Client: How does my starting minibinder sit on its target, a BACON domain-containing protein from a Cyclobacteriaceae bacterium?

Target: MKIHFFSETRFTRIVLTYMLIALASTFSRCSSGDEPTANKPRKVRYEITGNFSGTFTVVYTALTGGSRVENNVPIGWSMEMDYPASTLSISIGAQASTLGSPGQTAVIRIYVNEKQVKSSQGIAGSLGEIVIPTIAYSF

Starting design: DDENSAEGKRRRLQKLINFFLKTYDEKGGDFEAAREAVLKRMEEEGVPEEVREAMMRYMEKYRPLMNQ

In silico complex, binder last:
């Protein structure tokens, strides 16, 4: 009587093969831990907040290089951009398109990967004019 | 509506800002051309010193960004 009930042997080889593949897959993902130490690069958000009653001309770094100008931007404006790796630094500034009232304020903020990295405040002058000083961030 | 009142000065400054931004756009983003047009207009119309100085500061603070 020959022992040909070793169909379990083929099953054991298959299980061993899957375990080796699974271990290799798990090891590769663990060895790729470099990604957890870096935030997603280049996700930038700009925002303008405050009580300024006028509107702004906003100038900020374009995705393709140079600057982009937006006119008549209100308080509460925000914009999110994903800058390419070729962009080494960014900047944003704003100035009144429409005057507000003396003593009113506004703040521009730069967020990189959801973290505030820069801010700048302007205070409206005696004529309701406001300039929010340009701020910059190097990646 | 006294030109030397706070409201008269604000109205004049607003008109100069509107003129600057319009000229800048019409000139294809030529900051220096828009600036020179504003200087000429202020000279011709005669504006209160406070208005002129505020308008000069307005234009100079955007110079690096407006010239792109």

Consultant: All the structures and outcomes here are computed, and none is measured. The binder uses its first and third helices. On the first, Lys9, Arg10 and Leu13 gather at the target's loop leucines, Leu99 and Leu127, while Gln14, Ile17 and Leu21 lie along the strand carrying target Ser97. The third runs from Glu50, at target Ser126, past Tyr58 and Tyr62, at target Gln95, to Leu65, at target Val59 and Thr134.

Client: What does Arg10→Val do on the first helix?

Consultant: Predicted affinity decreases sharply, and the mutant has no reliable placement. Arginine lies against target Leu99 and Leu127 and hydrogen-bonds to the backbone of target Gly100. A short, nonpolar valine probably cannot do both jobs.

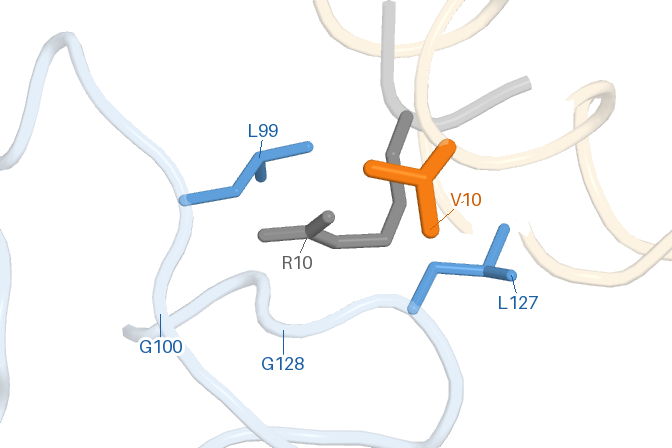
Arg10→Val near target Leu99, Gly100 and Leu127, with the old side chain gray, the new one orange and target residues blue. In every panel, a dashed line is a polar contact in that particular model; some don't hold up in repeat predictions, and the text doesn't count them.

Client: And Tyr58→Thr, on the third helix?

Consultant: There is a large decrease in predicted affinity, with no dependable binding arrangement. Tyrosine rests against target Gln95 and hydrogen-bonds to the backbone of target Ala96. Threonine keeps a hydroxyl but presumably lacks the ring's reach and surface.

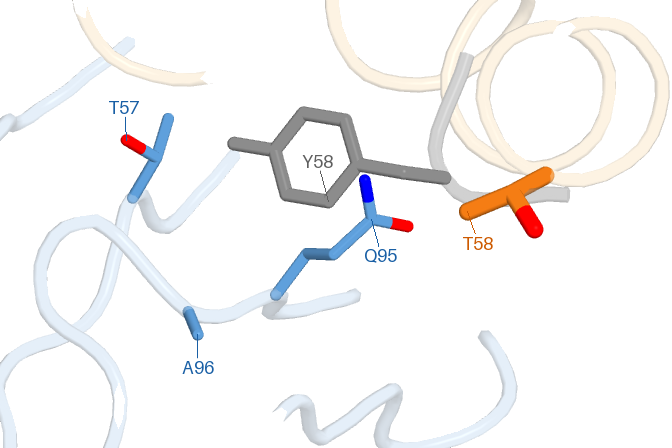
Tyr58→Thr, overlaid on the parent's pose, near target Gln95 and Ala96.

Client: What about Tyr58→Asn + Tyr62→Lys?

Consultant: Predicted affinity decreases greatly, and the docking is again uncertain. Both rings that lean on target Gln95 are gone. Losing that aromatic surface may be the cause, though the edits' shares cannot be separated.

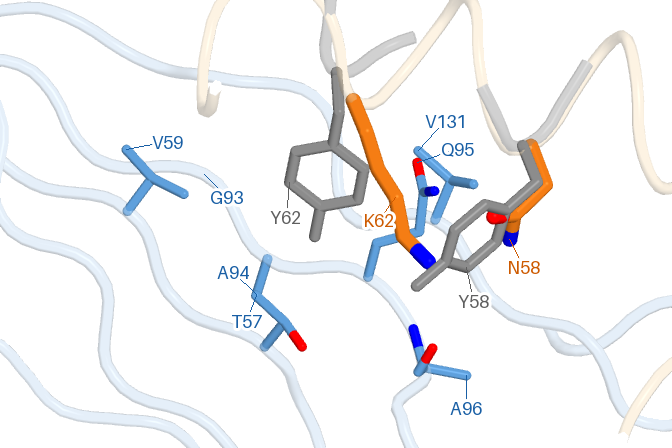
Tyr58→Asn + Tyr62→Lys, overlaid on the parent's pose, near target Thr57, Gln95 and Ala96.

Client: How does Gln14→Asn fare?

Consultant: It decreases predicted affinity steeply. Glutamine hydrogen-bonds to the backbone of target Ser97 and Leu99 and lies against target Thr98. Asparagine only grazes this stretch, and the binder moves. The same amide, one carbon shorter, apparently cannot reach its partners.

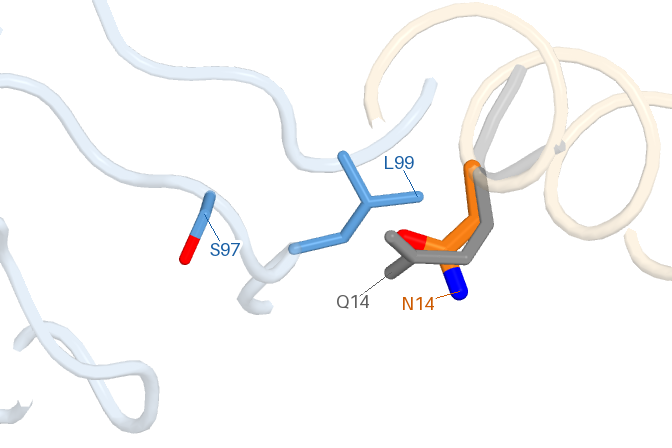
Gln14→Asn near target Ser97 and Leu99, with the parent overlaid on the mutant's pose.

Client: What happens with Arg10→Met?

Consultant: Predicted affinity decreases. Methionine keeps contact with target Leu127 but loses target Leu99 and the bond to Gly100, and the binder repositions. The drop is milder than with valine, suggesting that length helps and arginine's polar tip adds more.

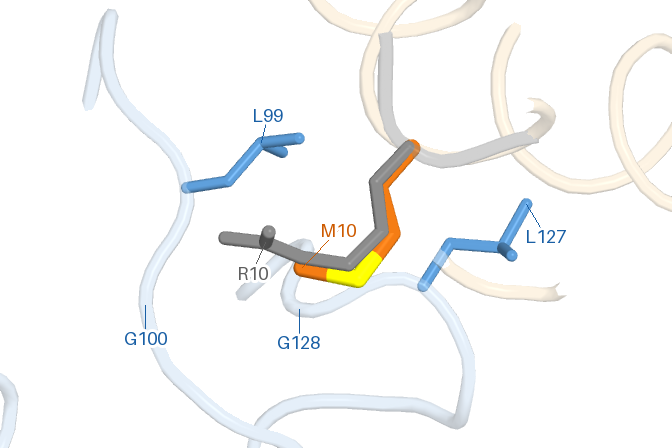
Arg10→Met near target Leu99, Gly100 and Leu127, with the parent overlaid on the mutant's pose.

Client: And Ala54→Lys, on the third helix?

Consultant: Predicted affinity increases, so this mutant becomes the parent. Alanine hardly reaches target Leu127 and Glu129. Lysine lies against both, forms a salt bridge with Glu129 and hydrogen-bonds to target Ser126. That seems to outweigh losing binder Arg57's bridge to the same glutamate and binder Tyr58's backbone bond to target Gln95.

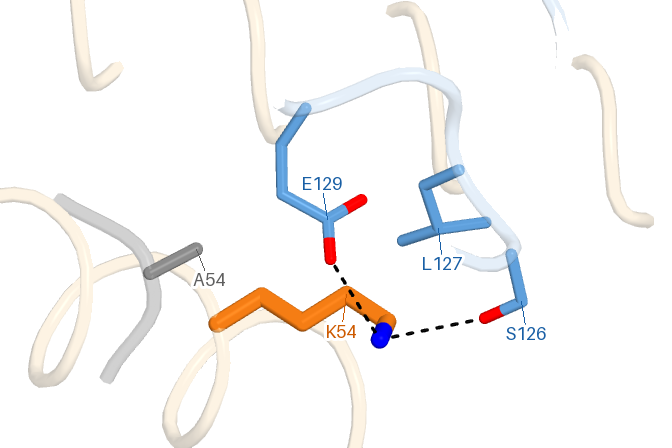
Ala54→Lys beside target Ser126, Leu127 and Glu129.

Client: What does Leu21→Lys do on the first helix?

Consultant: On this parent, predicted affinity decreases sharply. Leucine rests against target Ser97, whereas the mutant cannot be placed with confidence. The contacts do not explain why, so this says little about lysine in other settings.

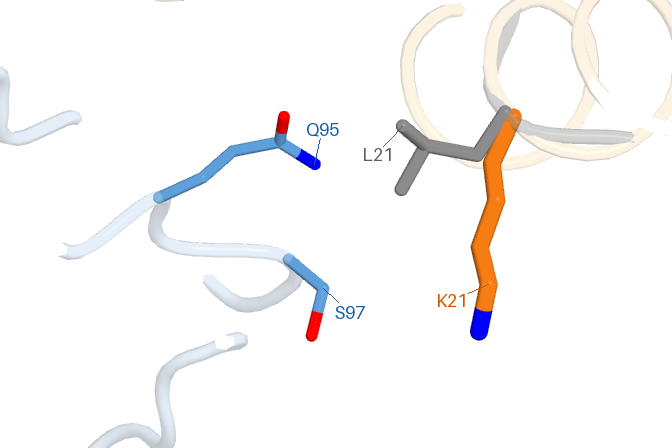
Leu21→Lys, overlaid on the parent's pose, near target Gln95 and Ser97.

Client: How about Leu13→Arg?

Consultant: The result is a large decrease in predicted affinity, without a trustworthy pose. Leucine nestles against target Leu99 and Leu127, and a charged group is probably costly in that greasy patch.

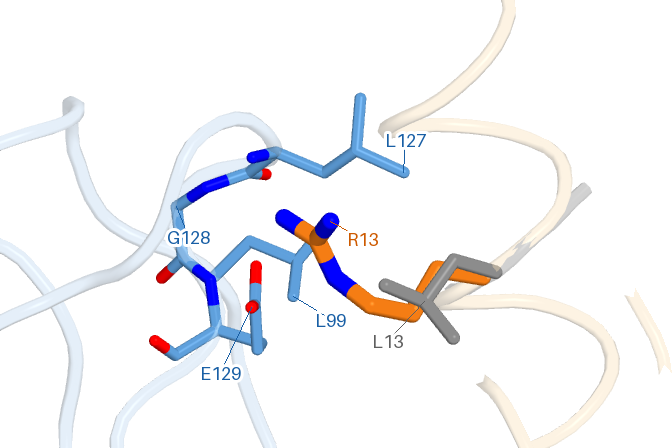
Leu13→Arg, overlaid on the parent's pose, near target Leu99, Leu127 and Glu129.

Client: What if the charge is reversed with Lys54→Glu?

Consultant: Predicted affinity decreases. The salt bridge to target Glu129 gives way to neighboring negative charges, and the bond to target Ser126 disappears. Repulsion is a likely contributor, consistent with this spot favoring a positive side chain.

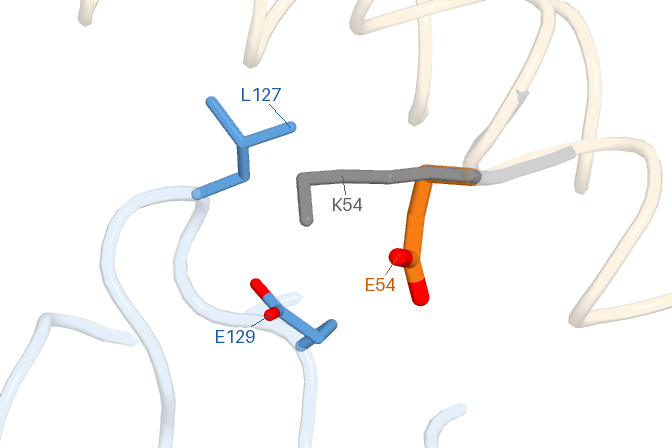
Lys54→Glu near target Leu127 and Glu129, with the parent overlaid on the mutant's pose.

Client: And Lys61→Asn, farther along that helix?

Consultant: This increases predicted affinity and is carried forward with Lys54. Lysine rests on target Val131. Asparagine keeps that contact and hydrogen-bonds to target Gln95, suggesting that a compact amide fits better. Binder Tyr58 also regains its backbone bond to Gln95, and binder Leu21 meets target Thr57, so the gain may be spread out.

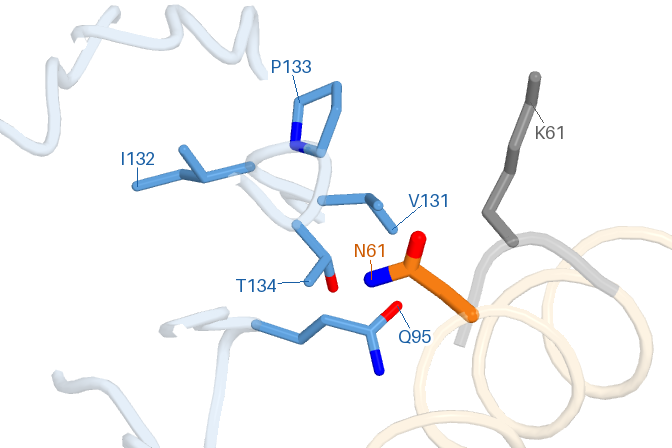
Lys61→Asn beside target Gln95 and Val131.

Client: What comes of Leu13→Gln + Glu50→Lys?

Consultant: Predicted affinity decreases greatly. Glutamine still touches target Leu99 and Leu127, but brings a polar group to a nonpolar patch. Lys50 gives up glutamate's hydrogen bond to target Ser126 and its contact with Leu127, and binder Lys54 loses Ser126 too. Either edit could be responsible.

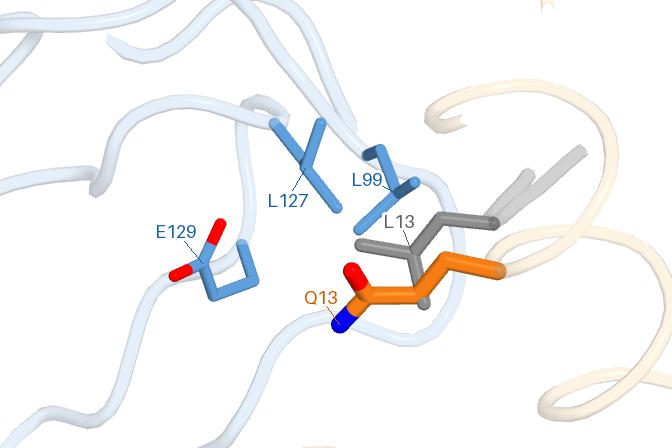
Leu13→Gln beside target Leu99, Leu127 and Glu129.

Client: What about Leu21→Asn?

Consultant: Predicted affinity is essentially unchanged, and the parent stays. Asparagine only brushes target Thr57 and Ser97, where leucine sits snugly, and binder Asn61 loses its bond to target Gln95. Neither interaction appears indispensable here.

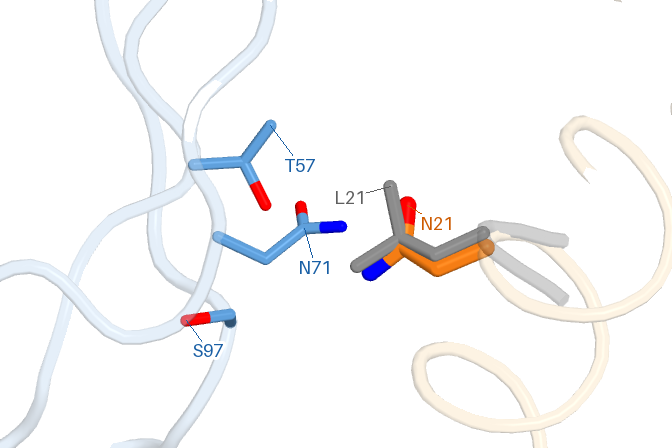
Leu21→Asn near target Thr57, Asn71 and Ser97.

Client: And Leu13→Gly?

Consultant: A steep decrease in predicted affinity follows. Glycine leaves target Leu127 and scarcely meets Leu99, while the binder slides and its Lys9 also loses Leu127. Removing the side chain probably empties a hydrophobic contact, and glycine may loosen the helix.

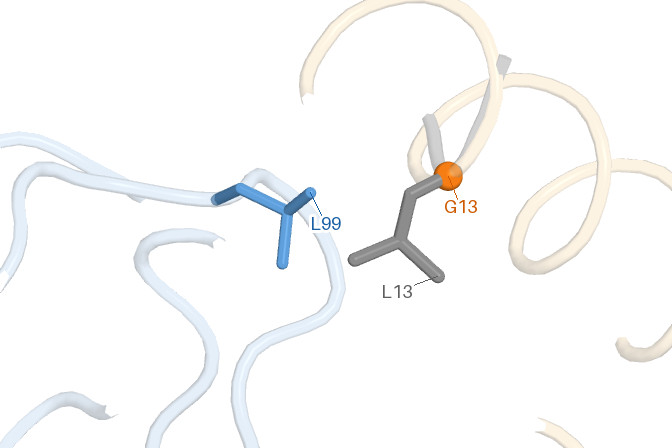
Leu13→Gly near target Leu99, with the parent overlaid on the mutant's pose.

Client: How does Leu65→Arg fare, at the end of the third helix?

Consultant: It decreases predicted affinity. Leucine lies across target Val59, Gly93 and Thr134, whereas arginine only skims target Ser91 and Thr134. This strand surface seems to suit a compact hydrophobic side chain better than a long, charged one.

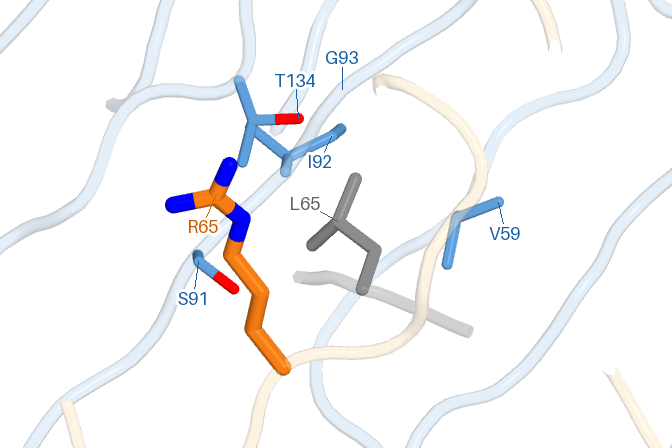
Leu65→Arg near target Val59, Ser91, Gly93 and Thr134.

Client: What happens with Leu13→Met + Leu21→Lys?

Consultant: Predicted affinity increases, and both edits join the parent. Methionine keeps target Leu99 and Leu127 and extends to Glu129. Lys21 hydrogen-bonds to target Thr57, Asn71 and Ser97, a polar cluster suited to its amino group. The binder resettles, and its Arg10 loses its bonds to the target backbone.

Neither edit can take the credit alone. Leu21→Lys sharply decreases predicted affinity on the earlier parent, so its effect may depend on Met13, Asn61 or both.

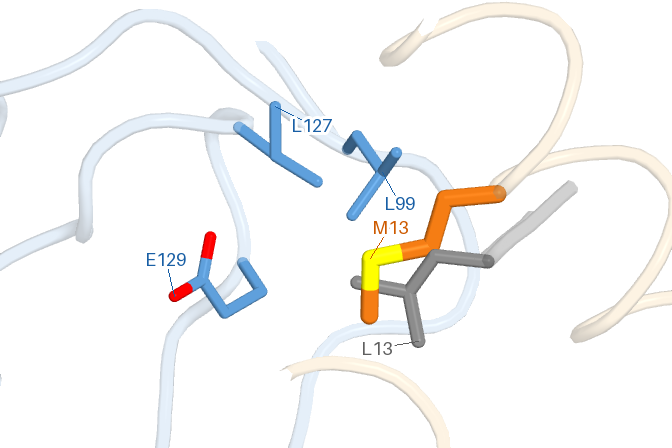
Leu13→Met beside target Leu99, Leu127 and Glu129.

Client: What does Tyr62→Trp do?

Consultant: Predicted affinity holds about steady, so the edit is not kept. Tryptophan preserves the backbone bond to target Gln95 and adds contact with target Thr57. The larger ring seems to fit without offering an advantage.

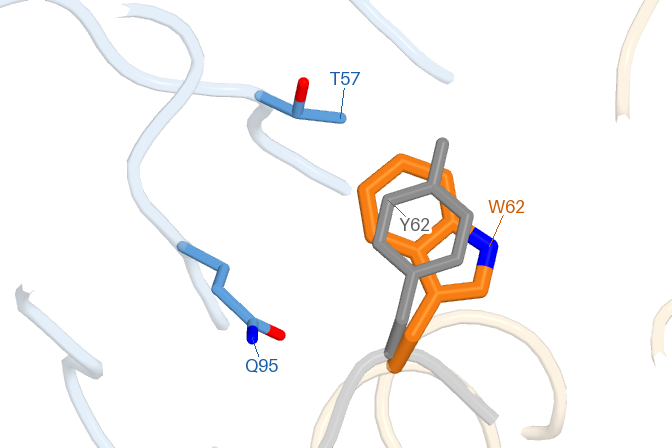
Tyr62→Trp beside target Thr57 and Gln95.

Client: And Tyr58→Phe + Tyr62→Trp?

Consultant: There is little change in predicted affinity, and the parent stands. Phenylalanine keeps the contact and backbone bond with target Gln95 but loses the bond to target Ala96. Trp62 touches target Thr57, though without its bond to Gln95. Since tryptophan alone is neutral, the ring at 58 probably matters more than its hydroxyl.

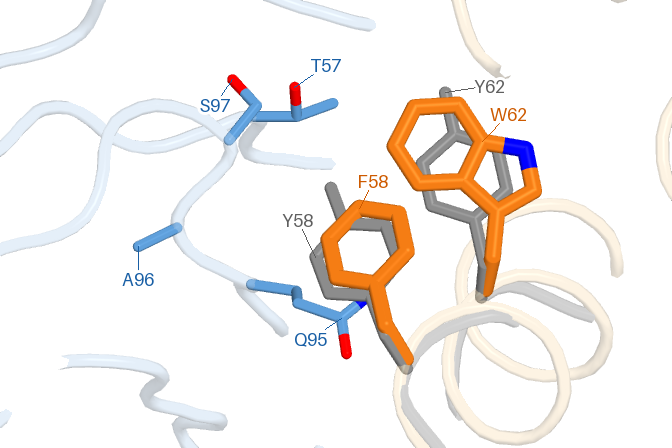
Tyr58→Phe + Tyr62→Trp near target Thr57, Gln95 and Ala96.

Client: What about Ala33→Val, on the second helix?

Consultant: Predicted affinity stays much the same, and the edit is left out. Neither side chain makes lasting contact with the target, which likely explains the indifference.

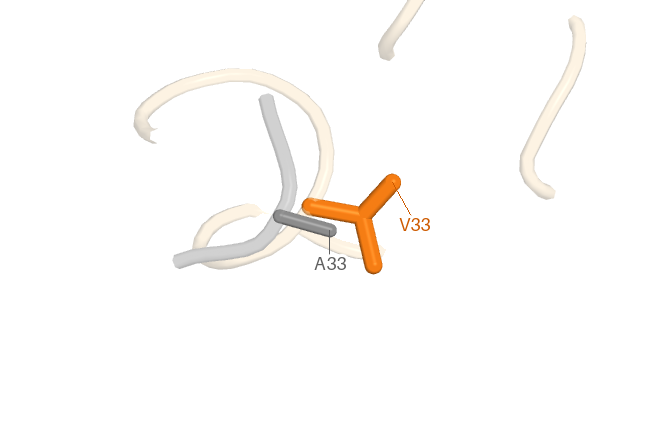
Ala33→Val, with no target residue close enough to be drawn.

Client: Which design is best overall?

Consultant: The one carrying Leu13→Met + Leu21→Lys + Ala54→Lys + Lys61→Asn. Its predicted affinity is far above the starting design's, and its interface is modelled with confidence.

Final design: DDENSAEGKRRRMQKLINFFKKTYDEKGGDFEAAREAVLKRMEEEGVPEEVREKMMRYMENYRPLMNQ

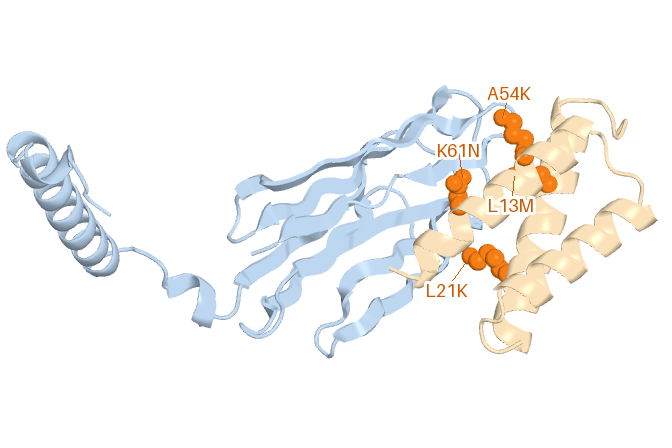
The final complex, with the target pale blue, the binder pale orange and side chains that differ from the start as orange spheres.

Client: So what does this target want from a binder?

Consultant: At target Leu99 and Leu127, the predictions favor leucine or methionine at binder position 13, flanked by the long Arg10. They favor Gln14 for reaching the target backbone, a positive Lys54 facing target Glu129, and an aromatic ring at 58 against target Gln95. Farther along, they favor a compact Asn61 by target Val131 and a hydrophobic Leu65 over target Val59, while 62 accepts tyrosine or tryptophan. Lys21 suits target Thr57, Asn71 and Ser97, but is favored only in the design that also has Met13 and Asn61.

The predictions argue against shortening 10 or 14, removing the ring at 58, putting glycine or arginine at 13, placing a negative charge at 54, or putting arginine at 65.